Q: Which surface does this antibody Fv cover on its target, an XRE family transcriptional regulator from Dickeya?

Target: MQTEEQRRAFGQRLKALRNQQRRTQKDIAARIGVQLSQYNKYESGMHIPPADKLIQLSELFSTTIDHLLRGSHDELAPISNTRLMERFKALAQCLPEEQETVIKLIDAVVVKHRVESAMRPIDQEKDN

Starting Fv: VH: EVTLKESGPALVKPTQTLTLTCTFSGFSLSTFLVGVGWIRQPPGKALEWLANIFWNDQKEYNPSLKNRLTISKDTSKNQVVLTMTNMDPVDTATYYCARTYQWTDRVWGQGTMVTVSS VL: DIQMTQSPSSLSASVGDRVTITCLASEDIEDFFAWYQQKPGKAPKLLIYAADTLQQGVPSRFSGSGSGTDYTLTISSLQPEDFATYYCQQSLSLPETFGGGTKVEIK

A model of the two together, with the target as the first chain:
Amino acid sequence: MQTEEQRRAFGQRLKALRNQQRRTQKDIAARIGVQLSQYNKYESGMHIPPADKLIQLSELFSTTIDHLLRGSHDELAPISNTRLMERFKALAQCLPEEQETVIKLIDAVVVKHRVESAMRPIDQEKDN
Amino acid sequence: EVTLKESGPALVKPTQTLTLTCTFSGFSLSTFLVGVGWIRQPPGKALEWLANIFWNDQKEYNPSLKNRLTISKDTSKNQVVLTMTNMDPVDTATYYCARTYQWTDRVWGQGTMVTVSS
Amino acid sequence: DIQMTQSPSSLSASVGDRVTITCLASEDIEDFFAWYQQKPGKAPKLLIYAADTLQQGVPSRFSGSGSGTDYTLTISSLQPEDFATYYCQQSLSLPETFGGGTKVEIK
């Protein structure tokens, strides 16, 4: 997940699914074999779980990895850029290697945007 | 706008069965992670949770009342129905239905007062 | 059953006062914790969920803190519309349980 906002949305969905089952973070962390502190980072949006943990979480919560990463179609309705939405839907049908390539590209664009934002004049304290 | 309204009898005799209907608008019970629950509050006392029903037809009941409660839904009518058997004067309370969405969004109906007396 | 113990059961305060209400859970409930406000004759209204997260539309003078077993609701500057009864709730374990309430009255 590429933006801080998208990672936070993922973390909130994960928290909602866990709360629905009335399970503590400690219990879920133990079930998927990660440290509690690492699981906390998934829910806070600091990290996206690796693929094997996404699979375990999807099975534990009886949902799809697509839903974990992008939400339900009700949650996808708030995305205002329909061209972007259609590209994500098409990407789901691509090979895993192709999906990973796009994810890396999205990450790079997001990092570039953050760097460019940090170098604006209002961030001149580093003077920059 | 999300609204919920409870309906049912205001007066029930002891041993009778209470049937309450929650009619709602502004959301669908088929929406992922949506649930509707029932909570009651005896006059001047604390809130007591009764039951939940979720989009996937999972049901939860207060264990102390489980043998008296049945919850069901009719998604096409936007209704949830609670049935409580063998009513007793101690069951006199205001009964609320409430929507939950994910873990964060609880919207309550206005409540309906049910009095149990002969 | 997880028991929720609220204190105080009532308090009197003036407009502008800082008010603190405490809730103790009988077991560690992590963040399966919420605060509600209820005015006479009205349904409860969610204020705080997940222990410290403010519900949309709730004024920022309300804040929640705590974890594990000890939780606190704080009203930083009491307003006339804040005179109500406040309830805590846990949702980790069935049955969901509520505290006994804290009535906040005008002095």

A: Mainly a helix spanning Lys15 to Gln20 and the following loop, Arg22 to Thr24. All structures and outcomes here are computed, not measured. Binder residues are marked VH or VL and numbered sequentially along each chain.

Q: What do VH Leu33 to Gly and VH Phe54 to Gly together do to binding?

A: Nothing, roughly, is the prediction, so the parent sequence stays. VH Leu33 in CDR-H1 rests against target Ala16 and Gln20, and VH Phe54 in CDR-H2 against Gln20. The glycines surrender nearly all of this, but the Fv shifts and VH Gln102 and Trp103 gain hydrogen bonds to target Asn19, which may compensate.

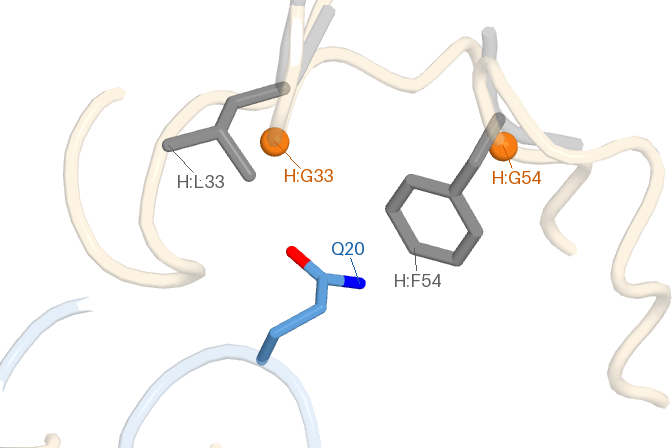
VH Leu33 to Gly and Phe54 to Gly near target Gln20, with old side chains gray, new ones orange and target residues blue. Only one of the repeated predictions is pictured each time, with dashes for its possible hydrogen bonds; only those that persist from model to model count as bonds in the text.

Q: Would a variant with VL Ser91 to Glu and VL Leu94 to Trp bind better or worse?

A: Far worse, by prediction. Both CDR-L3 residues hold target Arg22, VL Ser91 through a backbone hydrogen bond and VL Leu94 through packing. The variant cannot be placed reliably. Larger side chains may crowd the arginine, though neither edit is tested alone.

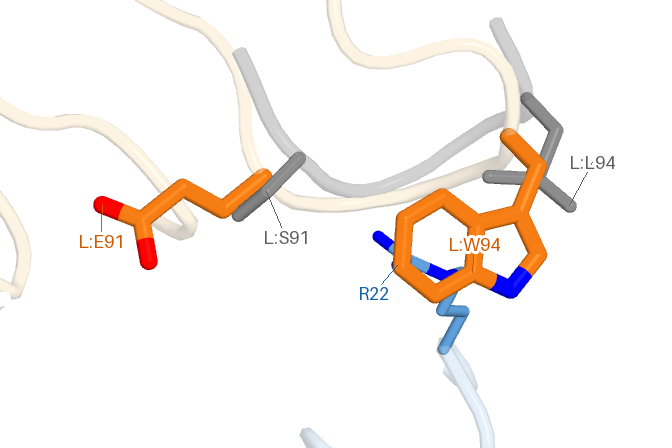
VL Ser91 to Glu and Leu94 to Trp near target Arg22.

Q: How does VL Leu92 to Ile affect complex formation?

A: It is predicted to be strongly disfavored. This CDR-L3 leucine lies against target Thr24, and with isoleucine no dependable complex emerges. Both are hydrophobic and equal in size, so branching nearer the backbone may be the trouble.

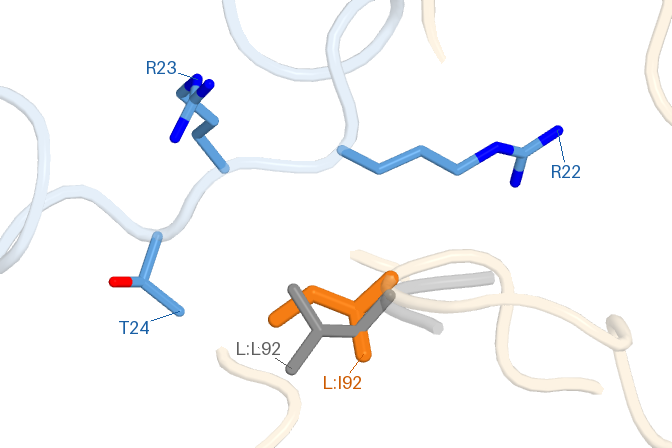
VL Leu92 to Ile near target Arg22, Arg23 and Thr24.

Q: Is VH Leu33 to Gly with VH Trp103 to Ile a downgrade?

A: No, a predicted upgrade, and it becomes the parent sequence. In CDR-H3, tryptophan covers target Lys15, Ala16 and Asn19, whereas isoleucine meets Gln20 and Arg22 in a shifted pose. VH Gly33 only grazes target Gln20. Isoleucine may suit the helix's end better, but this step cannot separate the edits.

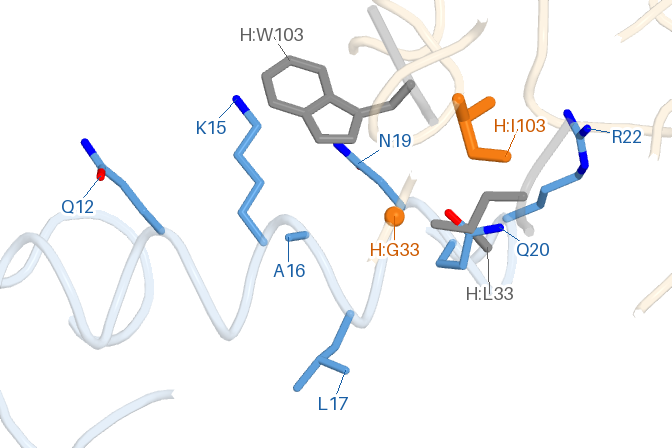
VH Trp103 to Ile and Leu33 to Gly near target Lys15, Ala16, Asn19, Gln20 and Arg22.

Q: Would VL Glu96 to Tyr be a step backward?

A: Yes, modelled binding worsens sharply. The CDR-L3 glutamate forms a salt bridge with target Arg22. Neutral tyrosine cannot replace that charge, which plausibly explains why the variant has no convincing placement.

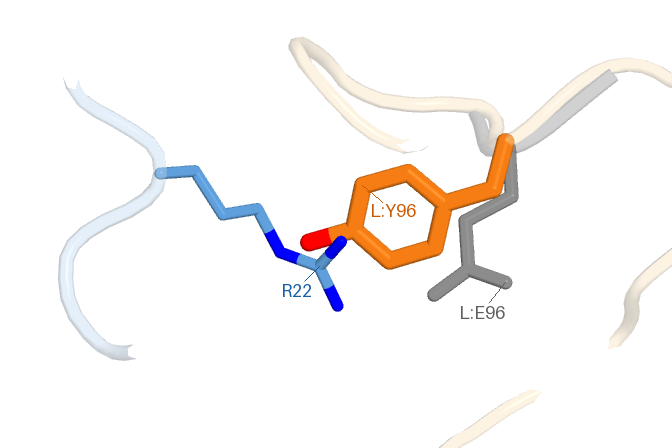
VL Glu96 to Tyr near target Arg22.

Q: What verdict describes the effect of VL Glu30 to Ser?

A: Decline, in predicted binding. This CDR-L1 glutamate contacts target Thr24 and Gln25 and hydrogen-bonds to the backbone of Gln25 and Lys26. Serine, probably too short, just brushes Thr24. The Fv moves, and VL Asp31 loses its salt bridge to target Lys15.

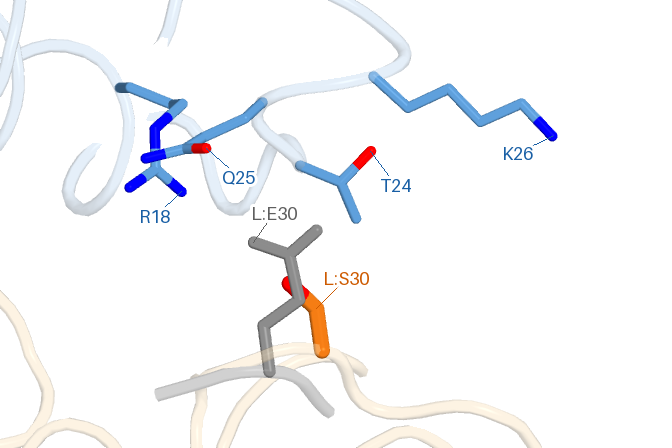
VL Glu30 to Ser near target Arg18, Thr24, Gln25 and Lys26.

Q: If I order VH Gly33 to Leu, should I expect better or worse binding?

A: Better, by prediction, and it becomes the parent sequence. Leucine regains the contact with target Ala16 and Gln20 that glycine largely lacks, and a shift lets VL Glu30 form a salt bridge with target Arg18. Only VH Trp103 to Ile now differs from the start, so that edit is favorable on its own.

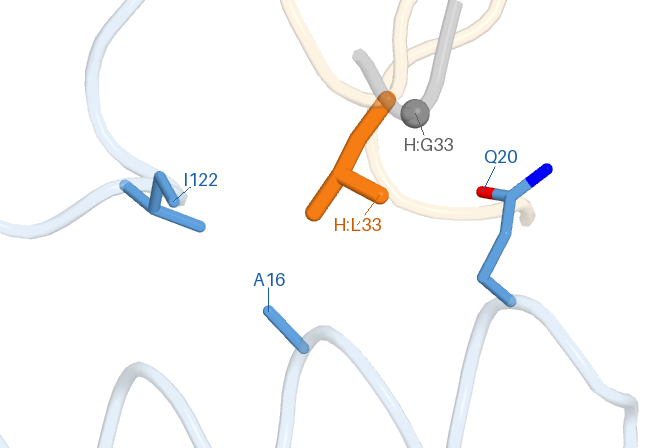
VH Gly33 to Leu near target Ala16, Gln20 and Ile122.

Q: What happens to complex formation with VH Phe32 to Ile plus VL Glu30 to Ser?

A: It is predicted to be heavily disfavored. VH Phe32 in CDR-H1 leans on target Leu17, while VL Glu30 supplies its salt bridge and hydrogen bonds. No trustworthy pose remains, perhaps because two separate footholds weaken together.

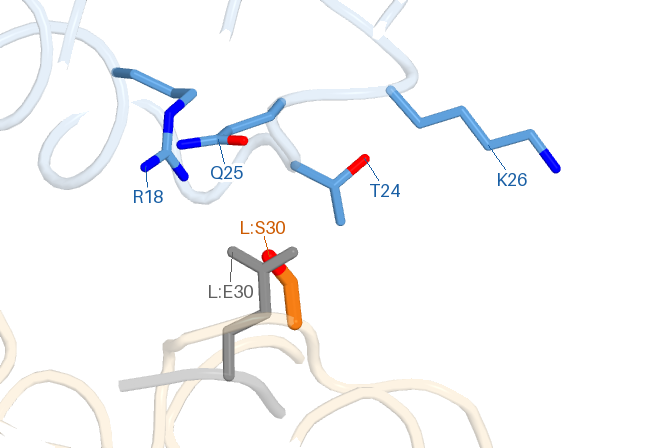
VL Glu30 to Ser near target Arg18, Thr24, Gln25 and Lys26.

Q: Should VH Trp55 to Thr with VH Tyr101 to Asn count as a downgrade?

A: Yes, a large predicted one. VH Trp55 in CDR-H2 sits against target Gln20, and VH Tyr101 in CDR-H3 against target Ile122. The variant's placement is uncertain. Small polar groups probably cannot replace those broad rings, though either edit could be responsible.

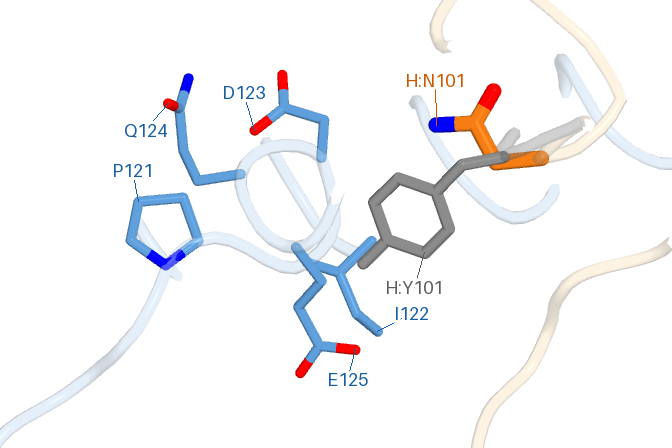
VH Tyr101 to Asn near target Pro121 through Glu125.

Q: Does VL Phe32 to Thr set the binder back?

A: Yes, computed binding weakens. The CDR-L1 ring spans target Asn19, Arg22 and Arg23, while threonine only skims Asn19 as the pose moves. This junction of helix and loop seems to want a wide, flat partner.

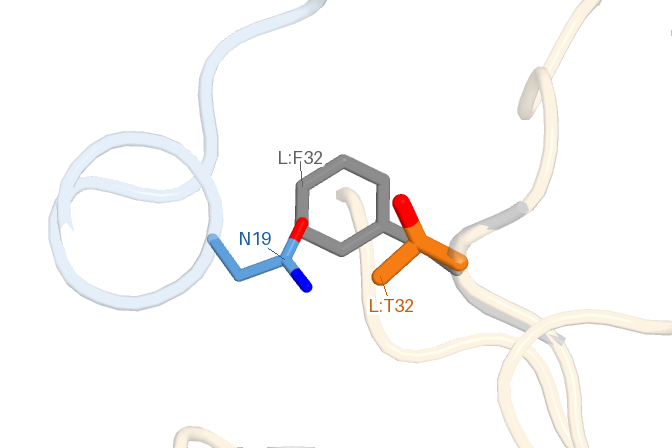
VL Phe32 to Thr near target Asn19.

Q: What follows from VH Asp105 to Leu with VL Glu30 to Ser?

A: Improvement, as predicted, and both edits enter the parent sequence. Neither residue at VH 105, in CDR-H3, steadily touches the target, and VL Ser30 gives up glutamate's polar bonds. However, the Fv shifts, adding hydrogen bonds from VH Gln102 to target Asn19 and from the VH Ile103 backbone to target Gln20. Since serine alone hurts in an earlier parent sequence, leucine may help indirectly by reshaping CDR-H3, but it is never tested alone.

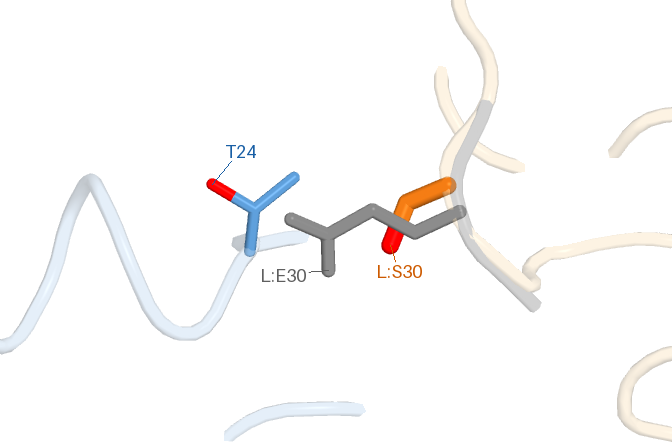
VL Glu30 to Ser near target Thr24.

Q: Does VH Leu33 to Gly with VH Ile103 to Gly bind better or worse?

A: Much worse, in the prediction. VH Leu33 contacts target Ala16 and Gln20, and VH Ile103 contacts Gln20 and Arg22. Glycines remove that packing and may loosen both loops, and no reliable arrangement appears.

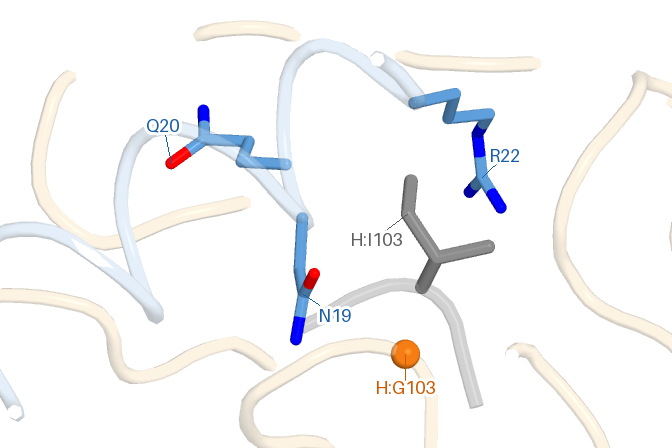
VH Ile103 to Gly near target Asn19, Gln20 and Arg22.

Q: What is the forecast for complex formation with VL Phe32 to Glu and VL Leu92 to Thr?

A: It is expected to be strongly disfavored. The ring over target Asn19, Arg22 and Arg23 and the leucine against target Thr24 both become polar, leaving no credible pose. A negative charge near the arginines apparently cannot make up for the lost packing.

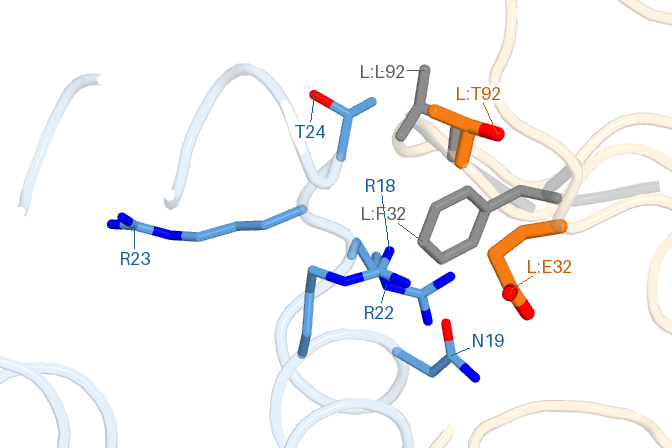
VL Phe32 to Glu and Leu92 to Thr near target Arg18, Asn19, Arg22, Arg23 and Thr24.

Q: Is VH Phe54 to Leu with VH Ile103 to Gly a downgrade?

A: Yes, a severe one by prediction, with no well-defined complex. Both original residues touch target Gln20, and VH Ile103 also reaches Arg22. Both variants containing VH Gly103 fare badly, which suggests, without proving, that this position needs a side chain.

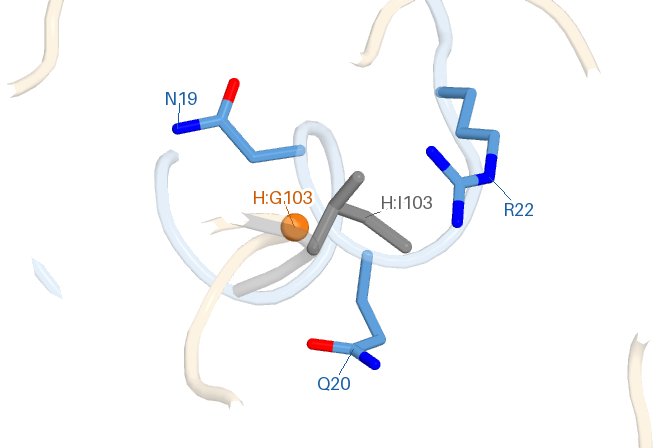
VH Ile103 to Gly near target Asn19, Gln20 and Arg22.

Q: Which design is best overall?

A: The one carrying VH Trp103 to Ile, VH Asp105 to Leu and VL Glu30 to Ser. It is predicted to bind far better than the start, with moderate confidence in its interface.

Its sequence: VH: EVTLKESGPALVKPTQTLTLTCTFSGFSLSTFLVGVGWIRQPPGKALEWLANIFWNDQKEYNPSLKNRLTISKDTSKNQVVLTMTNMDPVDTATYYCARTYQITLRVWGQGTMVTVSS VL: DIQMTQSPSSLSASVGDRVTITCLASEDISDFFAWYQQKPGKAPKLLIYAADTLQQGVPSRFSGSGSGTDYTLTISSLQPEDFATYYCQQSLSLPETFGGGTKVEIK

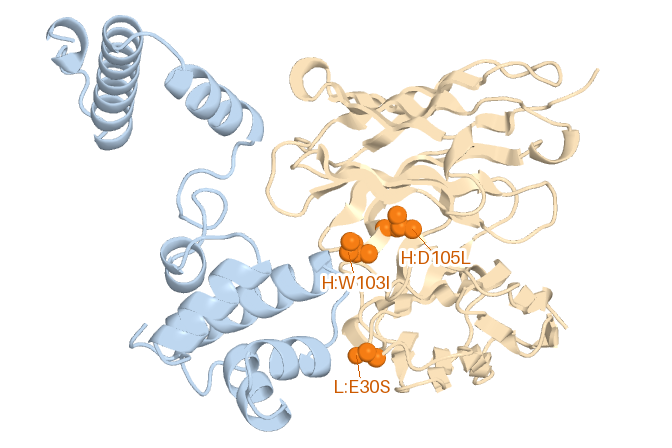
The whole final complex, with the target pale blue, the binder pale orange and side chains that differ from the start as orange spheres.

Q: What does this target want from a binder?

A: The predictions favor surrounding target Arg22 with the acidic VH Glu60 and VL Glu96, the backbone of a small VL Ser91, and the nonpolar VL Phe32 and Leu94. Along the helix they favor aliphatic side chains, VH Leu33 and Ile103, with the aromatic VH Phe32, Phe54 and Trp55 retained and VH Gln102 hydrogen-bonding to target Asn19, though those last four are never tested singly. Against target Thr24, they prefer leucine at VL 92, even over isoleucine.

They disfavor replacing the charge at VL 96 or the ring at VL 32, enlarging VL 91 and 94 together, and paired edits that put glycine at VH 103. Serine at VL 30 comes out ahead only alongside VH Leu105.